# Substitutions in an antibody Fv against a DUF6504 domain-containing protein

Target, a DUF6504 domain-containing protein from unclassified Bacillota: MSKRIGAHVRVIEAQSGAPAQFYWSNRWNRVAGIVDSWRESGEWWDGEEEKSYYLVSLASGGCYELCREAPGQWVLSRVLD

Starting Fv, numbered sequentially along each chain: VH: DVQLQESGPSLVKPSQTLSLTCSVTGDSIEDDPWSWIRKFPGNRLEYMGYVLSSEYLYYNPSLKSRISITRDTSKNQYYLDLNSVTTEDTATYYCANDPLDYWGQGTLVTVSA VL: DIVLTQSPATLSVTPGNSVSLSCRASQSVSNGLHWYQQKSHESPRLLIKAYNERASGIPSRFSGSGSGTDFTLSINSVETEDFGMYFCQQSFTSPLTFGGGTKLEIK

This is the structural model for those sequences.
Amino acid sequence: MSKRIGAHVRVIEAQSGAPAQFYWSNRWNRVAGIVDSWRESGEWWDGEEEKSYYLVSLASGGCYELCREAPGQWVLSRVLD
Amino acid sequence: DVQLQESGPSLVKPSQTLSLTCSVTGDSIEDDPWSWIRKFPGNRLEYMGYVLSSEYLYYNPSLKSRISITRDTSKNQYYLDLNSVTTEDTATYYCANDPLDYWGQGTLVTVSA
Amino acid sequence: DIVLTQSPATLSVTPGNSVSLSCRASQSVSNGLHWYQQKSHESPRLLIKAYNERASGIPSRFSGSGSGTDFTLSINSVETEDFGMYFCQQSFTSPLTFGGGTKLEIK
Repeated sequence: MSKRIGAHVRVIEAQSGAPAQFYWSNRWNRVAGIVDSWRESGEWWDGEEEKSYYLVSLASGGCYELCREAPGQWVLSRVLD
Repeated sequence: DVQLQESGPSLVKPSQTLSLTCSVTGDSIEDDPWSWIRKFPGNRLEYMGYVLSSEYLYYNPSLKSRISITRDTSKNQYYLDLNSVTTEDTATYYCANDPLDYWGQGTLVTVSA
Repeated sequence: DIVLTQSPATLSVTPGNSVSLSCRASQSVSNGLHWYQQKSHESPRLLIKAYNERASGIPSRFSGSGSGTDFTLSINSVETEDFGMYFCQQSFTSPLTFGGGTKLEIK
């Protein structure tokens, strides 16, 4: 089961730009693995830039879809499990 | 029950390095980012950066080449080094967790010849 | 950097009356706007996180509202212990930035 969230979250980025940790549920959550990643074009008529998506897993279980919408601006788009 | 305490010199001469220590009790610093903030005369607050590890850290671009934040998990301490200070670096320096809900008491550092 | 502009700079109030403090962001910060109180010789204390959520232990007379670029901290029936400085802070994008503060003082 997945839940759409759409909330802004703070993310600690690795040098590659991939998420290493994100702040959610009143704690920092360490990324154990990157399950998938992809990019999507933003809405050009609104001036939106390309968005980067990461499907990440935690050691505690569960998968999270994180989206970098702009430099330093992250959204938790979905929670799986 | 988390407590943070800043320590270090209260007076630093221009061009020297300002070095501060934050001692944390009641929680381990190992798994979370820990921050430094300063408050200038006139009540302006500036977020300086955080440290999680040597690979995962953030420095405010306004300080980029002058700032270093490091940690020692065996002592449960983290540190601020600010190089080449000027009188404009006179401020009260705070350590805090991220997302800034626990703060130390603050330490005033005056930069003066 | 996102600039947060707080108004008024000073607000004088008689205890028992209610006040509203304003924070305006130079661009949208979504719900990533937080409020702090700082009394003389004390560290900042988190009052409101995520624009409208009271932090643990904060009295219900404090409330936050707003959206995007315009945010308000409301204090119903101000008490004598409420006088001091109030700062807003955004966590939407790096660097994290603070407003210039509003001083709440006795009238």

All structures and effects on binding were computed predictions, and none was measured in the lab.

## VL S91->L, T93->N and L96->Y

For this mutant, expected binding was on par with that of the incumbent, the starting Fv. VL L91 packed against target R10, which serine had only grazed, but VL Y96 largely gave up leucine's contact with that arginine. VL N93 drew back from target Q73. Gains and losses may have cancelled, and nothing was carried forward.

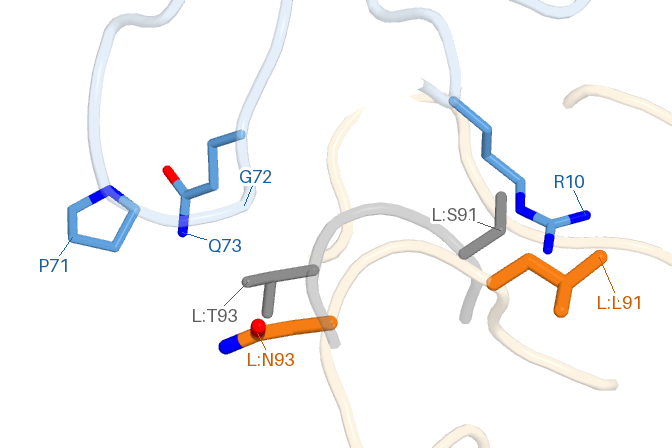
VL S91->L and T93->N near target R10, G72 and Q73, with old side chains gray, new ones orange and target residues blue. Here and below, any dashes link polar atoms that lie close in one sampled model; only those that persist from model to model count as bonds in the text.

## VH D32->L and L52->R

This pair greatly worsened predicted binding and was dropped. VH D32 had rested against target W28, and VH L52 against target I12 and Q21. No reliable pose emerged for the mutant. A long, charged arginine might sit poorly beside isoleucine, though the loss of the aspartate could also have mattered.

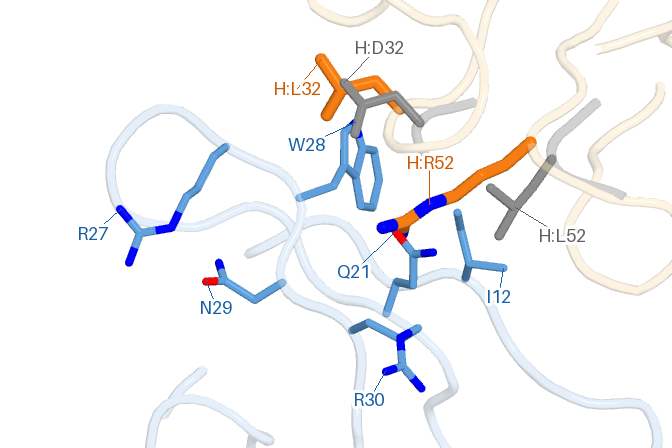
VH L52->R and D32->L laid onto the incumbent's pose, near target I12, Q21 and W28.

## VH E55->Y

The modelled strength of binding persisted, and the incumbent stayed. VH E55 in CDR-H2 had no consistent target contact, and tyrosine merely brushed target Q15, probably burying too little surface to help. Elsewhere, the backbone hydrogen bond between VL F92 and target H8 disappeared.

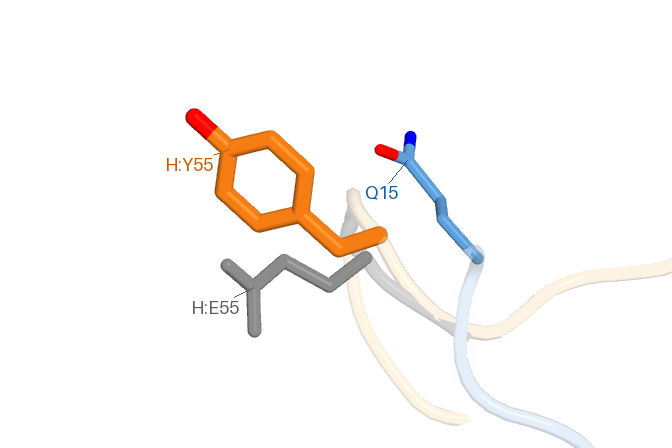
VH E55->Y beside target Q15.

## VH P33->N with VL S94->Y and L96->P

Together these substitutions sharply weakened predicted binding and were discarded. VH P33 had packed against target I12 and W28, VL L96 had lain against target R10, and VL S94 had skimmed target G72. The mutant could not be placed with confidence. Polar asparagine may have suited the hydrophobic patch poorly, or the new proline and bulky tyrosine may have distorted CDR-L3.

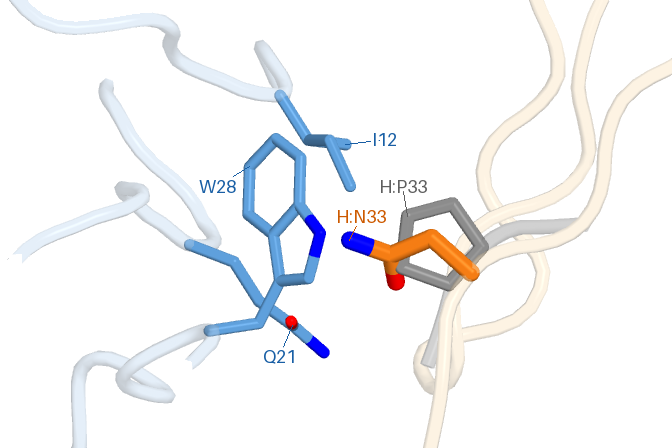
VH P33->N laid onto the incumbent's pose, near target I12, Q21 and W28.

## VL G32->L

Compared with the incumbent, this mutant showed a large gain in predicted affinity. Glycine at this CDR-L1 position had made no lasting contact, whereas leucine packed against target H8. Nearby VL S30 also gained packing and a hydrogen bond with that histidine.

Leucine probably filled empty space beside the imidazole ring. This apparently outweighed the loss of the VL F92 backbone hydrogen bond to target H8 and of VH D98 packing against target W28. The mutant became the incumbent.

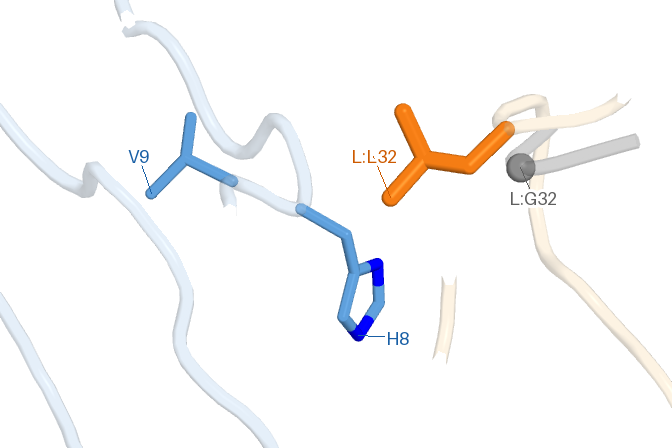
VL G32->L beside target H8 and V9.

## VH D31->S and L52->R

With these substitutions, the Fv was predicted to be a far looser partner, and neither was kept. In the incumbent, VH D31 formed a salt bridge with target R30 and a backbone hydrogen bond with target Q21. Serine removed the charge, while arginine again replaced the leucine lying against target I12 and Q21. No dependable pose was found. Arginine at VH 52 was a recurring suspect, but had not been tested alone.

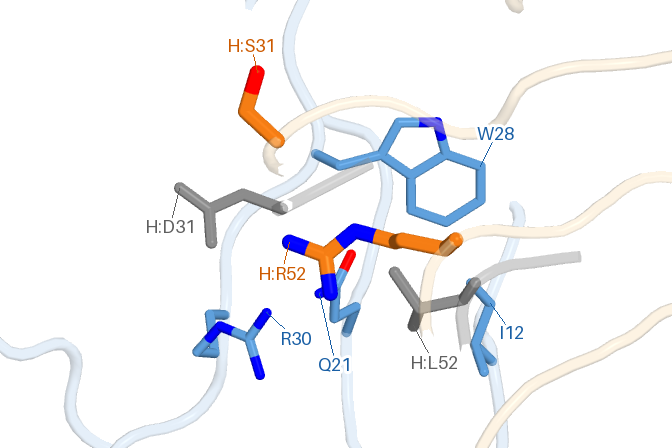
VH L52->R and D31->S laid onto the incumbent's pose, near target I12, Q21, W28 and R30.

## VH Y56->S and VL L32->F

Expected binding was much weaker than the incumbent's, so the mutant was set aside. The VH Y56 ring had covered target I12, E13, A14 and A20, which the short serine hardly reached. VL F32 extended from target H8 to V9 and R10, but VL S30 lost its hold on target H8, and VL K49 its hydrogen bond to target N26. Either an uncovered patch or a shift forced by phenylalanine could have been responsible.

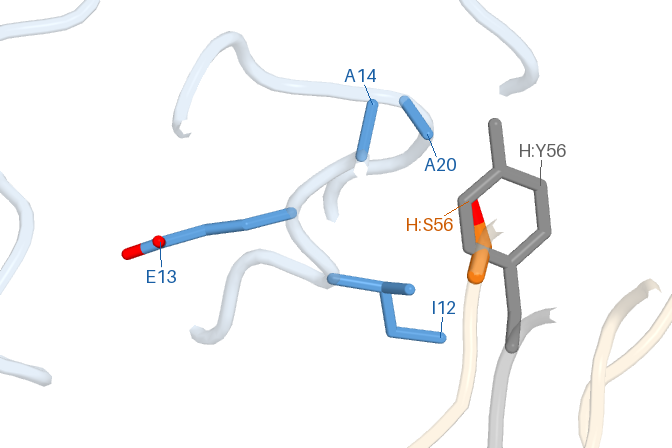
VH Y56->S beside target I12, E13, A14 and A20.

## VH Y56->W and VL L32->F

This combination also worsened predicted binding severely and was not retained. It enlarged both the VH side chain over target I12, E13, A14 and A20 and the VL side chain against target H8, and the pose became uncertain. Poor results with both a small and a large residue at VH 56 cast suspicion on the shared VL F32, without proving it responsible.

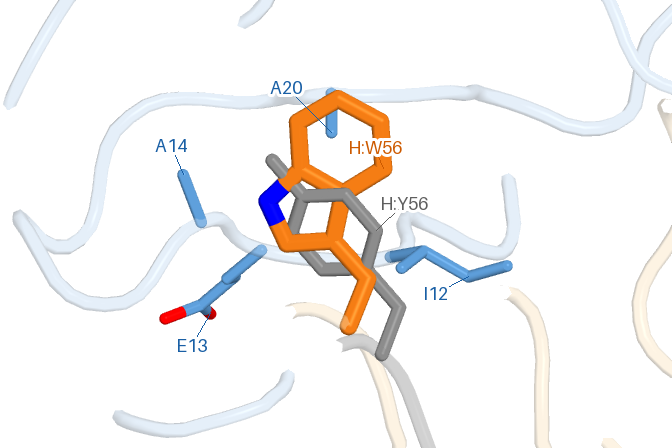
VH Y56->W near target I12, E13, A14 and A20.

## VH Y56->L and VL S91->W

The modelled strength of binding grew, and this mutant became the incumbent. VL S91 in CDR-L3 had scarcely reached target R10, while tryptophan packed against target R10, Y23 and W28. A broad indole ring suits both aromatic neighbors and the flat end of arginine.

VH L56 kept only target I12 from tyrosine's wider footprint. Target R10 also lost its salt bridge with VH D98 and its packing with VL L96. The tryptophan therefore seemed the likelier source of the gain, although it was not isolated.

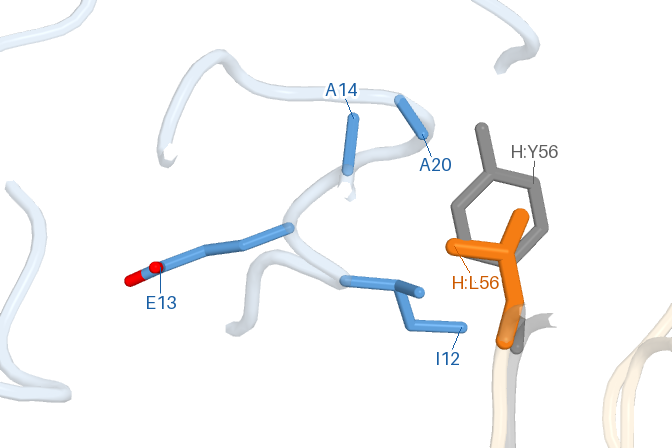
VH Y56->L beside target I12, E13, A14 and A20.

## VH L52->A and P99->V with VL S30->G

These substitutions strengthened predicted binding, and all were carried into a new incumbent. VH P99 in CDR-H3 had touched target Y23, and branched, nonpolar valine reached target W28 as well. VH A52 gave up most of leucine's packing on target I12 and Q21, and VL G30 lost serine's hydrogen bond and most of its contact with target H8.

Elsewhere, VH D98 regained its salt bridge with target R10 but lost its backbone hydrogen bond to target W28. VH L56 picked up target A14, and VL Q27 hydrogen-bonded to target Q73. The smaller residues may have let the Fv settle differently, but no substitution could be credited alone.

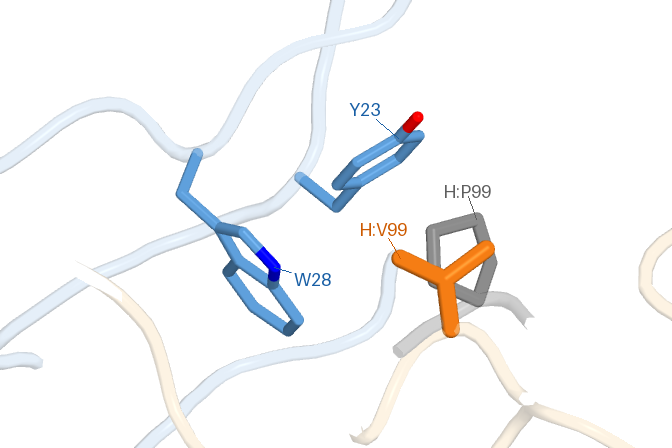
VH P99->V beside target Y23 and W28.

## VH P33->Q and Y50->E with VL Q27->S

This mutant showed a large loss of predicted affinity, and the incumbent stood. VH P33 and Y50 had both packed against target I12, with the proline also meeting target W28. Glutamine and glutamate brought polar groups to that hydrophobic surface, while serine was probably too short to keep the VL Q27 hydrogen bond to target Q73. Without a credible pose, these explanations remained tentative.

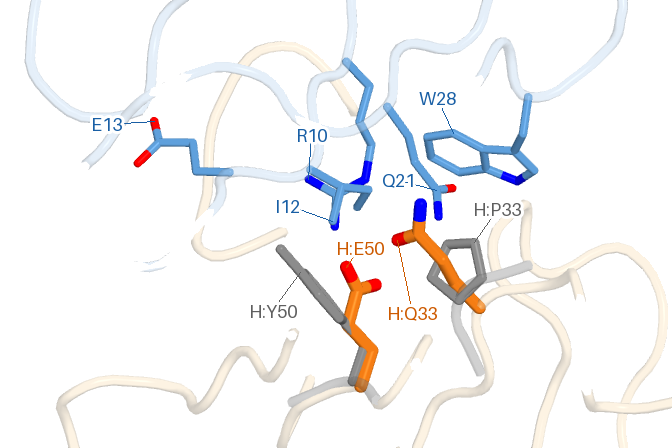
VH P33->Q and Y50->E laid onto the incumbent's pose, near target I12, Q21 and W28.

## VH L56->Y with VL L32->W and W91->S

The target was predicted to find this mutant a much looser partner, and it was dropped. VH L56 had lain against target A14 and A20, and VL L32 against target H8 and V9. No trustworthy pose survived their replacement with aromatics and the removal of the VL W91 ring from target R10, Y23 and W28. Besides that lost packing, tryptophan at VL 32 may have been too bulky.

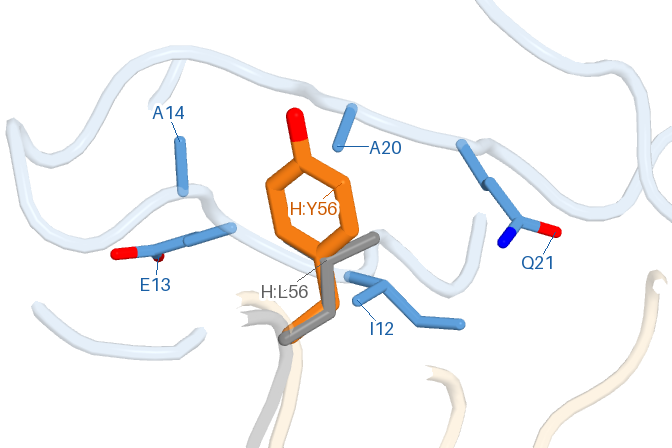
VH L56->Y near target I12, A14 and A20.

## VH L56->Y and D98->E with VL W91->S

Expected binding again fell far below the incumbent's, and nothing was kept. VH Y56 added target I12 to its contacts with A14 and A20. VH E98 preserved the salt bridge with target R10 and added packing on target W28. VL S91, however, retained only target R10, losing Y23 and W28.

The VL Q27 hydrogen bond to target Q73, the VL T93 hydrogen bond to the target G72 backbone and VL F92 packing on target W74 also vanished. The result suggested that the new VH contacts could not make up for these VL losses.

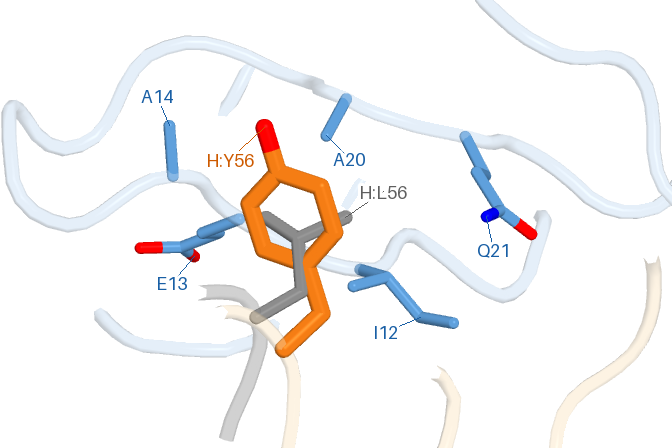
VH L56->Y beside target I12, E13, A14 and A20.

## VH Y50->W with VL F92->M and T93->E

This set markedly worsened predicted binding and was discarded. VH Y50 had met target I12, and VL F92 had packed against target H8, Q73 and W74. VL T93 had lain against target Q73 while bonding to the G72 backbone. The mutant's placement was unreliable. Methionine lacks a flat ring, glutamate lacks threonine's hydroxyl donor, and tryptophan needs more room, so any of them might have contributed.

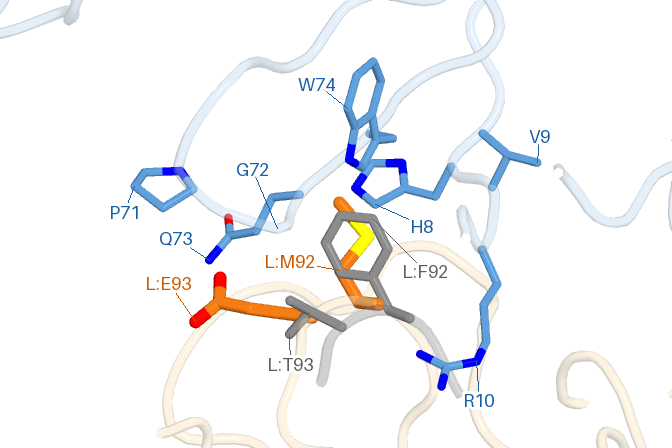
VL F92->M and T93->E laid onto the incumbent's pose, near target H8, G72, Q73 and W74.

## VH Y50->D and VL L96->P

Modelled binding strength shrank steeply, leaving the incumbent in place. Aspartate replaced the ring against target I12 with a short, charged group, and proline replaced the leucine against target R10. No convincing pose emerged. Tyrosine at VL 96 had been tolerated in an earlier combination, so proline's backbone constraint may have mattered more than the lost leucine contact.

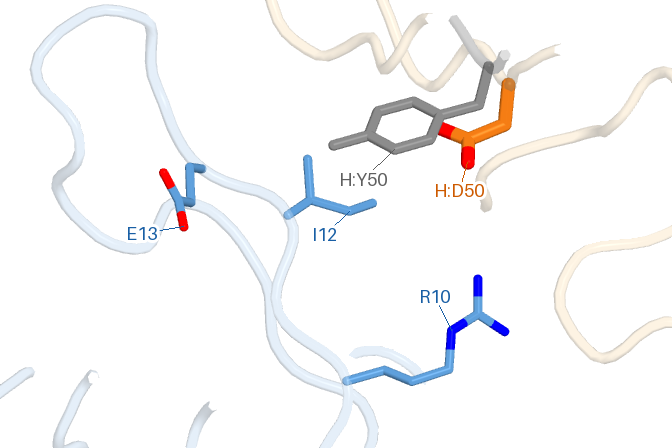
VH Y50->D near target R10, I12 and E13.

## VH D31->Y and D98->G with VL F92->M

These substitutions greatly weakened predicted binding and were not kept. Both VH aspartates lost their salt bridges. VH Y31 instead packed against target R30 and made a backbone hydrogen bond with target Q21, while VH G98 left target R10 and only grazed W28. VL M92 kept target H8 but lost Q73 and W74. New contacts from VH V99 to target R10 and VL T93 to target Q73 apparently could not offset the lost charges and ring.

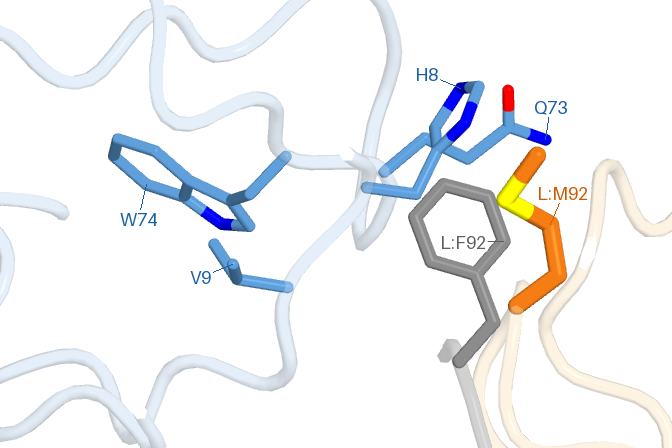
VL F92->M near target H8, Q73 and W74.

## The final design

The best design combined VH L52->A, Y56->L and P99->V with VL S30->G, G32->L and S91->W. Its interface was modelled with confidence, and its predicted binding was far stronger than the starting Fv's.

Final Fv: VH: DVQLQESGPSLVKPSQTLSLTCSVTGDSIEDDPWSWIRKFPGNRLEYMGYVASSELLYYNPSLKSRISITRDTSKNQYYLDLNSVTTEDTATYYCANDVLDYWGQGTLVTVSA VL: DIVLTQSPATLSVTPGNSVSLSCRASQSVGNLLHWYQQKSHESPRLLIKAYNERASGIPSRFSGSGSGTDFTLSINSVETEDFGMYFCQQWFTSPLTFGGGTKLEIK

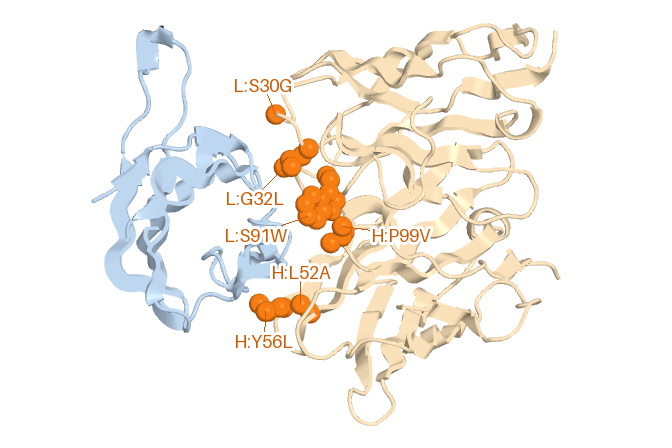
The final complex, with the target pale blue, the binder pale orange and side chains differing from the start as orange spheres.

## What the predictions favored

The clearest preference was for leucine at VL 32 against target H8, the only improvement isolated by a single substitution. The other preferences were inferred from combinations and final contacts.

The predictions favored tryptophan at VL 91 across target R10, Y23 and W28, with valine at VH 99 against the same aromatics. VH P33 and Y50 covered target I12, and VH L56 met target A14 and A20. Acidic VH D31 and D98 paired with target R30 and R10, respectively. Around target G72, Q73 and W74, the favored arrangement was the VL F92 ring with hydrogen bonds from VL Q27 and T93.

The predictions disfavored combinations containing aromatics at VL 32, arginine at VH 52, polar replacements at VH 33, acids or tryptophan at VH 50, methionine at VL 92 or proline at VL 96. Well-fitted nonpolar side chains, supported by acids facing the target's arginines, fared better than added bulk alone.